# Tuning a minibinder against stringent starvation protein B

The target was stringent starvation protein B from Campylobacterota.

Target sequence: MTMNLFQTAQYRTLMKEHIHKTIIYLFEQDQDFAIACETKHVTFDPELPAEIKETFNETVLFVISGYTFESAKINDEYFIFEAGFGSENFGSAVHVPLLAIKQIFVGEHPIVINLAESAIVPKQADKAKNSKAKNSMEALLNNPENKKLLKKKQ

Starting binder sequence: RRRRRPNERFYTISFRFNPDDEDEDEDGDSRVVISVAYDVDEDELDEEEVERRLERLRRLARRVARSMRR

Computed backbone of the complex, before any changes:
């Protein structure tokens, strides 16, 4: 039996951390980017009107710039941003699971490629809590909005 | 200090590609469709700016479509 390198829990943990840290870096550099996501795992709060939701295919590319960039947050499991959709400017918070992000682009350059399946974690996903706490702390320390909260160290 | 703009809207557009063909034609059997969601500031765009932006988005979507296939 040959282990698929990209379907192990270790690879998924590694890739989730990589995606998380890369996005934090892009925010620190004030750099716009785009993410290619598996649509079926993206959720909207509130849900989008059906006519807008039907415009999405299996893959959606979100361009993170402007207000969408300024409103974005990230935690151990989700990249979250706010956007107004369609001609009615229907407001929704978009929740993207980190492993549903298949590629991250700066300009036309793919700087992250995620080969993991974004389905549920393999059975025995027992280390998730440690990774979550660590990633959350990293995000808090590096998020410009949280700088005043934690430390003024330059 | 990115500015907040209450009139920004997030539009979705779909680009259709045949991954074996560099053209964006609609040969009746488009095999890859990429939906692109992006911000629009309706107060500032004119027709030429919209066209340029759509062209850039199409190029990006084409790169995504190429990476999904082979």
């Amino acid at each position: 039996m040959t282990m698929n390198l990209f379907q192990t829990a270790q690879y998924r943990t590694l890739m989730k951390e990589h995606i998380h840290k890369t996005i934090i870096y892009l925010f620190e550099q004030d750099q716009d980017f785009a993410i290619a996501c598996e649509t079926k795992h993206v959720t909207f709060d509130p849900e989008l009107p059906a006519e807008i939701k039907e415009t999405f295919n299996e893959t959606v590319l979100f361009v993170i710039s402007g207000y969408t960039f300024e409103s974005a947050k990230i935690n151990d499991e989700y990249f979250i941003f706010e956007a107004g959709f369609g001609s009615e400017n229907f407001g929704s918070a978009v929740h993207v699971p980190l492993l549903a992000i298949k590629q991250i682009f700066v300009g036309e350059h793919p700087i992250v490629i995620n080969l993991a399946e974004s389905a549920i974690v393999p059975k025995q996903a027992d280390k998730a809590k440690n990774s979550k706490a660590k990633n959350s702390m990293e995000a808090l320390l590096n998020n410009p909005e949280n700088k005043k909260l934690l430390k003024k160290k330059q | 200090r990115r500015r907040r703009r209450p009139n920004e809207r997030f539009y979705t557009i779909s680009f259709r590609f045949n991954p074996d063909d560099e053209d964006e034609d609609e040969d009746g059997d488009s095999r890859v469709v990429i939906s692109v969601a992006y911000d629009v500031d309706e107060d500032e765009l004119d027709e030429e700016e919209v066209e340029r932006r759509l062209e850039r988005l199409r190029r990006l979507a084409r790169r995504v479509a190429r990476s999904m296939r082979r």

All structures and binding effects described here were predicted by computation, and none was measured in a laboratory.

## The margins of the interface

In round 1, introducing D39S into the binder left predicted binding about the same. D39, on the binder's second strand, had hydrogen-bonded to target T68, whereas serine bonded to the backbone of target S65. One polar contact may have compensated for the other. The starting design remained the parent, the best design so far and the basis of the next variant.

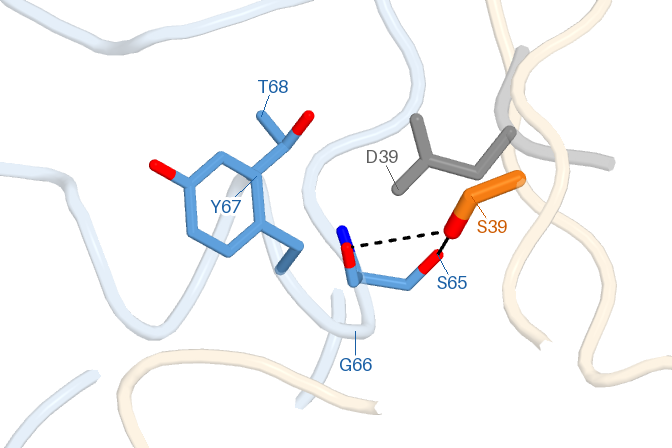
D39S beside target S65, G66, Y67 and T68, with the old side chain in gray, the new one in orange and target residues in blue. Each close-up shows one of several predicted models, with close polar atoms joined by dashes; some don't hold up in repeat predictions, and the text doesn't count them.

Round 2 assessed P6D, and its predicted binding was on par with the parent's. Proline, in the binder's N-terminal loop, had only grazed target N89. Aspartate hydrogen-bonded to N89 through its backbone, which suggests that the acidic side chain added little. The mutation was not kept.

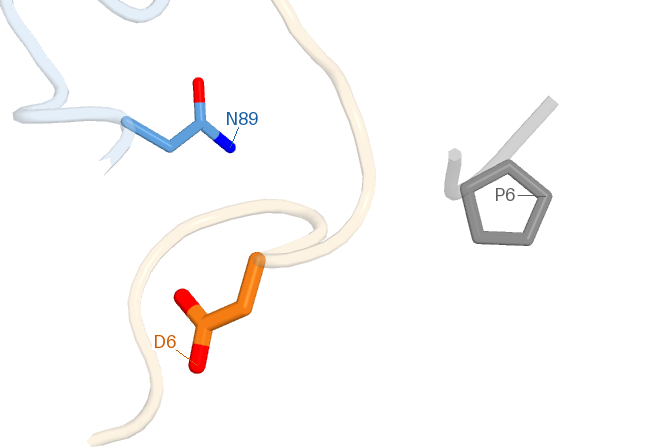
P6D near target N89, with the parent superimposed on the new pose.

In round 3, M68L had no appreciable effect on predicted binding. Both side chains rested against target T59 from the end of the binder's helix, and binder L60 gained a contact with target E108. Either hydrophobic residue seemed adequate, and the parent retained methionine.

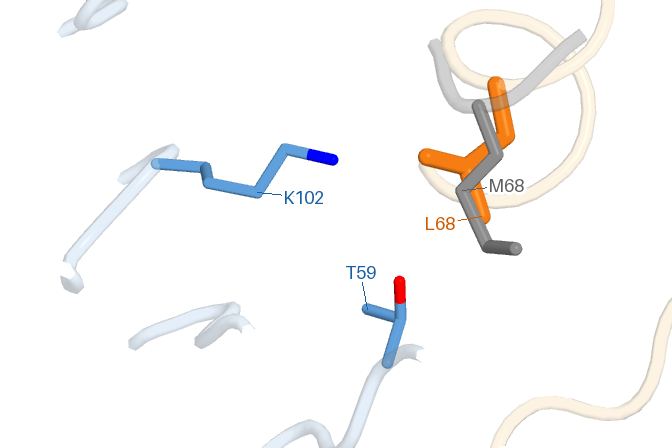
M68L near target T59 and K102, with the parent superimposed on the new pose.

As a result of R5D/A61I in round 4, predicted affinity decreased. Binder R5, in the loop, had made no steady contact, and A61, in the helix, had only brushed target L61. The variant could not be placed reliably on the target, so contacts could not explain the loss. Both mutations were discarded.

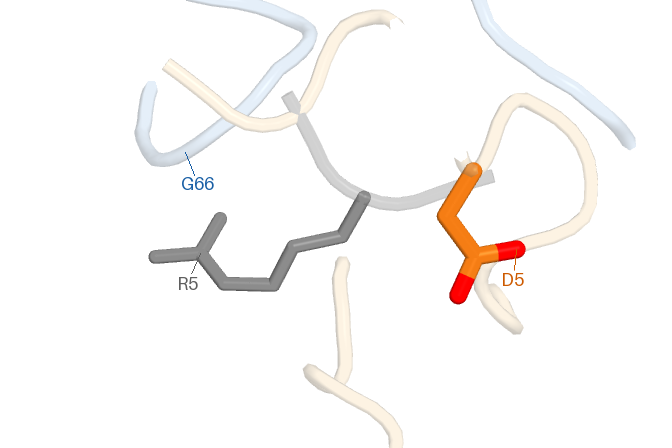
R5D near target G66, with the variant superimposed on the parent's pose.

## The second strand and its neighbors

The R2K/S35T/L57Y variant was built from the parent in round 5, and it was predicted to be the stronger binder. On the second strand, T35 kept serine's backbone pairing with target T59 and L61 and its packing against F56. Threonine's branched side chain favors strand conformations and may have steadied this pairing. In the helix, Y57 lay against target V63, which leucine had scarcely reached.

In the loop, however, K2 gave up arginine's salt bridges to target D30 and D32. The contributions of the three mutations could not be separated, and all passed into the new parent.

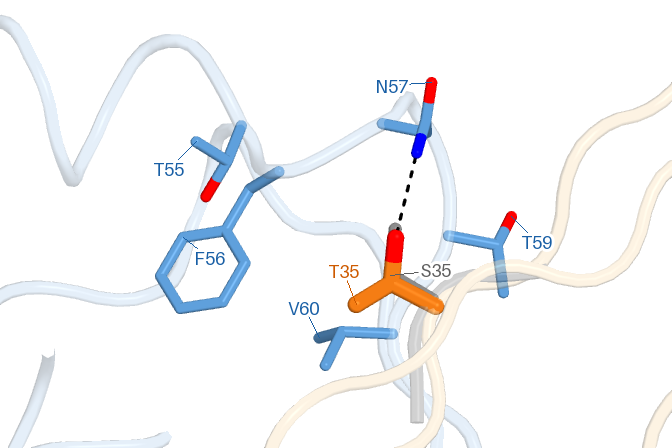
S35T among target T55, F56, N57, T59 and V60.

When V33N was introduced in round 6, predicted binding improved greatly. This second-strand position packed against target N57 both before and after, and a polar amide plausibly suited that neighbor better than valine did. Contacts also appeared on the binder's first strand: F10 met target T68 and paired with the backbone of G86, while binder Y11 settled against the same glycine. Part of the benefit may therefore have come from a shift in how the binder sat. This variant became the parent.

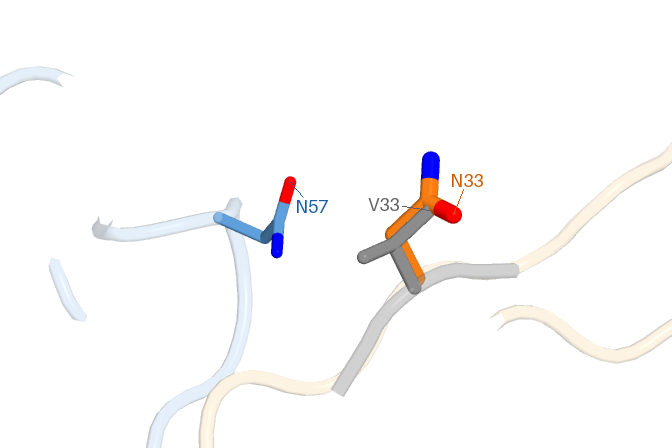
V33N beside target N57.

Round 7 examined D39E, whose predicted binding was weaker than the parent's. Aspartate had hydrogen-bonded to target S65 and T68. Glutamate, longer by a methylene group, instead lay against target G66 and Y67 and bonded to the backbone of Y67 and T68. Binder Y11 also lost its contact with target G86, and binder S14 its bond to target T55. The extra length apparently fitted poorly despite the conserved charge, and D39 stayed.

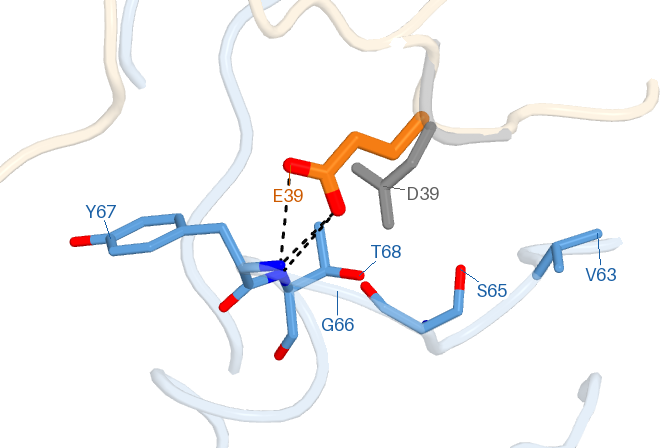
D39E among target V63, S65, G66, Y67 and T68.

## The helix and the N-terminal segment

In round 8, E8G/V36L/R63I greatly weakened predicted binding. In the helix, I63 exchanged arginine's salt bridge and hydrogen bond with target E108 for packing against F105 and E108. Binder position 36 still touched target L61, and position 8 remained peripheral, but binder R4 lost its contacts with target Y67, G84 and N89. Glycine may have loosened the start of the first strand, and leucine favors strands less than valine does. No single cause was isolated, and the variant was dropped.

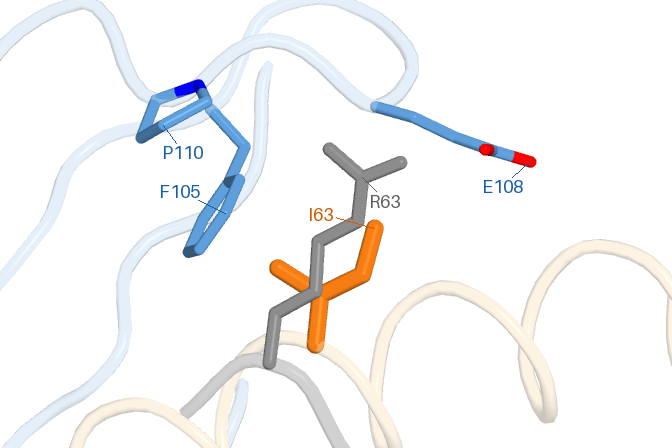
R63I near target F105, E108 and P110.

As a result of K2R/R63L in round 9, predicted affinity increased. Binder K2 had rested against target S71, while the restored arginine lay against Y67 and formed a salt bridge with E70. Binder L63 surrendered the salt bridge to target E108 for a hydrophobic contact with F105. Binder R9 and D39 also gained bonds to the target backbone.

Either mutation could have supplied the gain, and both entered the parent. The salt bridge from position 63 was evidently dispensable here, making its loss an unlikely sole explanation for round 8.

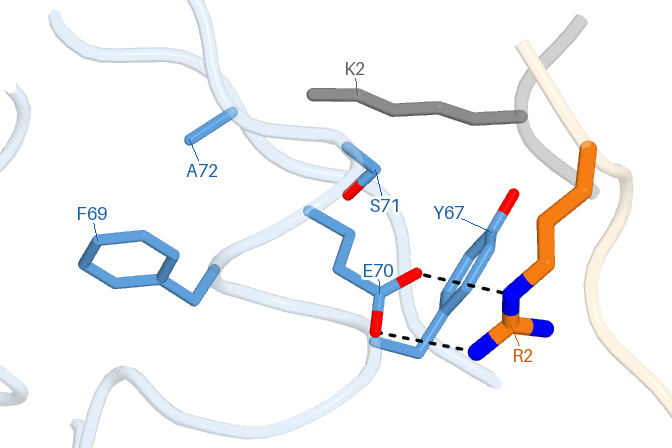
K2R near target Y67, F69, E70 and S71.

The R3P/T12I/S67I variant of round 10 was predicted to be neither stronger nor weaker than its parent. On the first strand, I12 lost threonine's hydrogen bond to target T55 but reached F85 as well as F56. In the helix, I67 traded a hydrogen bond to target Q103 for packing against Q103, F105, P110 and I113. Binder position 3 stayed at the fringe. Added packing may have offset the lost polar bonds, and the parent was unchanged.

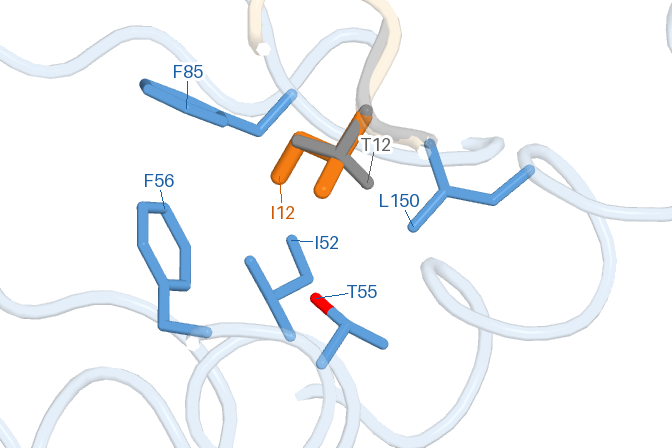
T12I among target I52, T55, F56 and F85.

## The two strands and the adjoining loop

When F10I/D39E was introduced in round 11, predicted binding weakened. F10, on the binder's first strand, had nestled among target F62, T68, F81, A83 and F85, and the smaller isoleucine no longer reached F62 or F81. Binder E39 again lost the bonding to target S65 and lay against G66 and Y67, as in round 7. Both changes were plausible liabilities, and neither was kept.

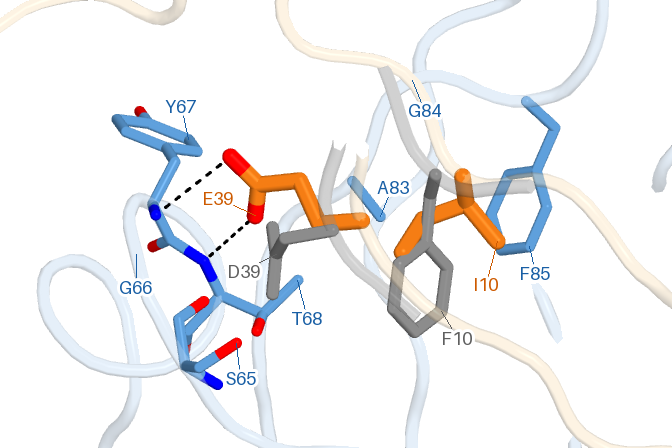
F10I/D39E with target S65, G66, Y67, T68, A83, G84 and F85.

Round 12 assessed R5P, and its predicted binding was weaker than the parent's. Arginine had only skimmed target N89, whereas proline packed against target Y67. However, binder R2 lost its own contact with Y67, and binder R9 and D39 lost bonds to the backbone of target G86 and S65, respectively. The rigid ring may have reshaped the loop at its neighbors' expense. R5 was retained.

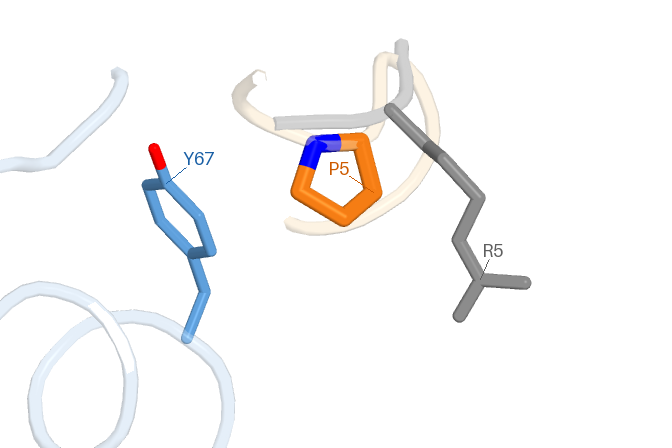
R5P beside target Y67.

In round 13, R3P made essentially no difference to predicted binding and was not adopted. Arginine and proline alike made only glancing contact with target Y67. Compared with round 12, this suggested that the loop's tolerance of proline depended on the exact position.

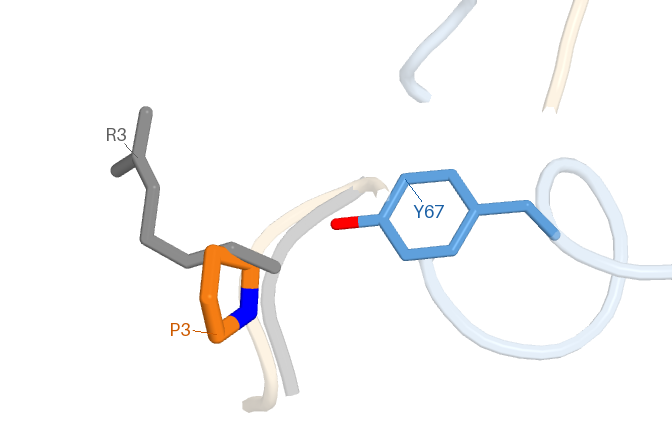
R3P beside target Y67.

As a result of F10I/T12I in round 14, predicted affinity fell sharply. Binder I10 kept its backbone pairing with target G84 but lost F62, T68 and F81. Binder I12 still touched target F56 but could not hydrogen-bond to T55, and binder R2 lost its hold on target Y67 and E70. Preserving the backbone pairing was apparently not enough without the side-chain fit, and the parent stood.

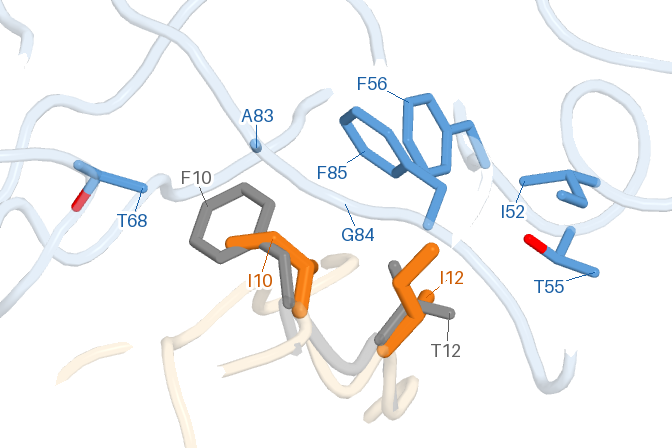
F10I/T12I with target T55, F56, T68, A83, G84 and F85.

The T12I/N33P/R53K variant was built in round 15, and it was predicted to be much the weaker binder. I12 again exchanged the bond to target T55 for contact with F85. Binder P33 still touched target N57, position 53 had no steady contact before or after, and binder R2 and R4 came away from target Y67.

Because T12I had been tolerated in the combination of round 10, and R53K was conservative, N33P was the likeliest cause. Proline removes both the side-chain amide and the backbone NH, and it often distorts strands. It was not tested alone, however, and all three mutations were discarded.

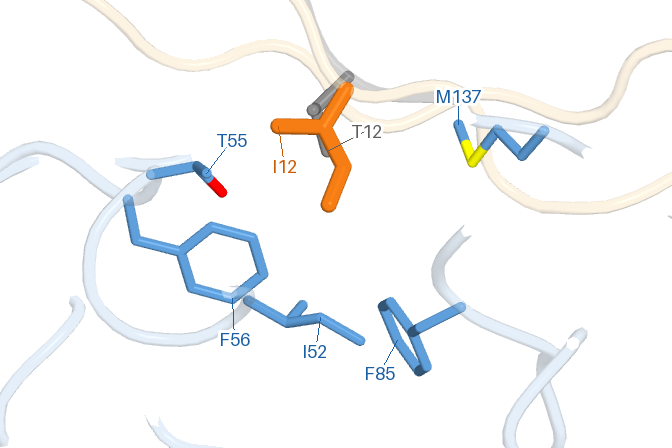
T12I near target I52, T55, F56 and F85, with the parent superimposed on the new pose.

When T35S/Y57L was introduced in round 16, predicted binding weakened greatly. Binder S35 made the same contacts as threonine, while L57 largely lost touch with target V63, and binder R2 and R4 lost packing against target Y67. This reversal supported the value of the pair acquired in round 5, although it could not distinguish tyrosine's reach from threonine's strand preference. The parent kept both.

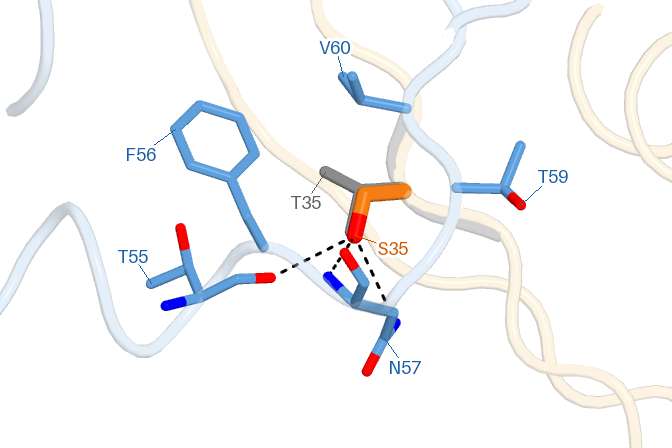
T35S among target T55, F56, N57, T59 and V60.

Round 17 examined F10I alone, and its predicted binding was far weaker than the parent's. Isoleucine retained contact with target T68, A83 and F85 but lost F62 and F81, as in every variant that carried it. The phenyl ring was probably needed to reach those aromatic residues, and F10 stayed. This mutation could by itself account for a loss like that of round 14. Why round 11 was milder remained unclear, although I10 had there also paired with the backbone of target G86.

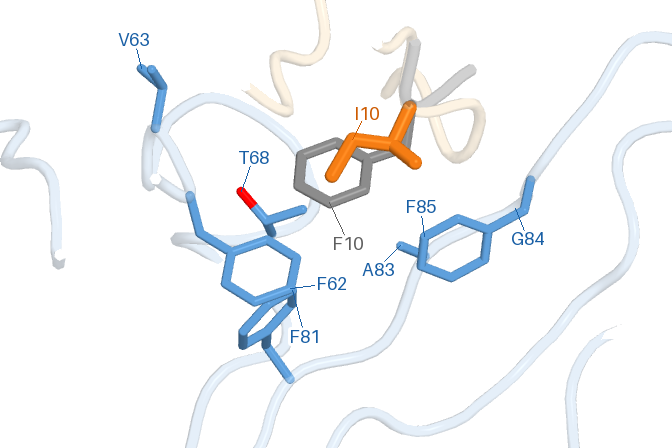
F10I among target F62, T68, F81, A83, G84 and F85.

In round 18, S14N/V50F left predicted binding about the same. On the first strand, N14 reproduced serine's hydrogen bonds to target N57 and the backbone of T55, although binder T35 lost its own bond to T55. Helix position 50 made no steady target contact with either side chain. Neither mutation was carried forward.

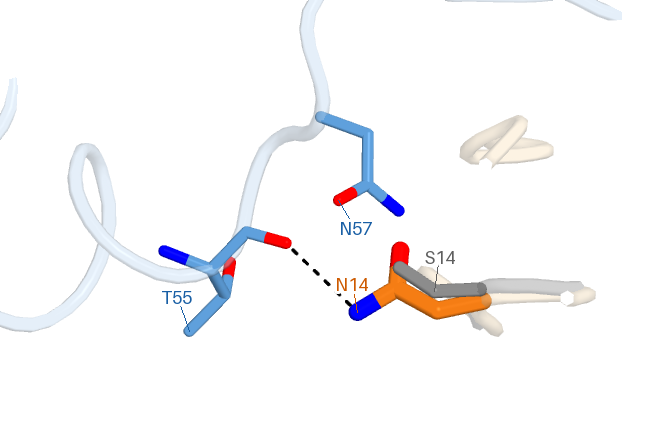
S14N beside target T55 and N57.

## The interface as a whole

The best design was the parent established in round 9, which was predicted to bind far better than the starting design. It carried V33N/S35T/L57Y/R63L, position 2 having returned to arginine.

Final binder sequence: RRRRRPNERFYTISFRFNPDDEDEDEDGDSRVNITVAYDVDEDELDEEEVERRLERYRRLARLVARSMRR

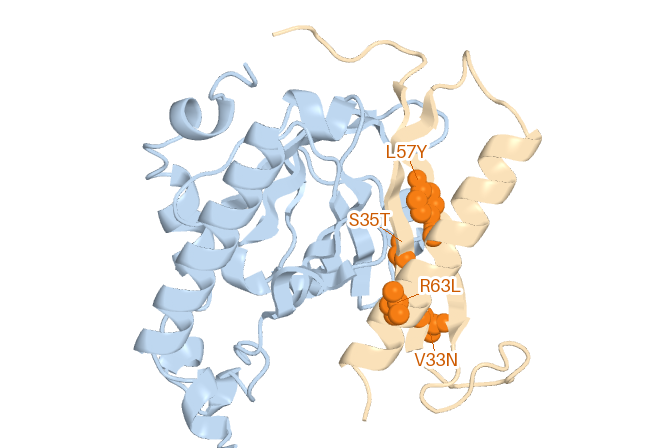
The final complex, with the target in pale blue, the binder in pale orange and side chains that differ from the start as orange spheres.

The predictions favored a binder that paired its second strand with the backbone of target T59, L61 and V63 and its first strand with target G84. Single mutations gave the clearest side-chain preferences: phenylalanine at binder position 10 to reach target F62 and F81, asparagine at 33 beside target N57, and a short polar residue at 39, where aspartate bonded to target S65 and T68.

Combined mutations supported binder T35 in the strand together with Y57 against target V63, and binder R2 near target E70 together with L63 against target F105. Binder L60 and V64, never varied, completed a hydrophobic helix face over target L61 and F105. Binder positions 3, 6, 14, 50 and 68 tolerated the substitutions tried.

The predictions disfavored isoleucine at binder position 10, glutamate at 39 and proline at 5, and less certainly proline at 33. E8G/V36L/R63I was unfavorable as a set. Across the series, new packing did not ensure better predicted binding, particularly when established contacts were lost elsewhere.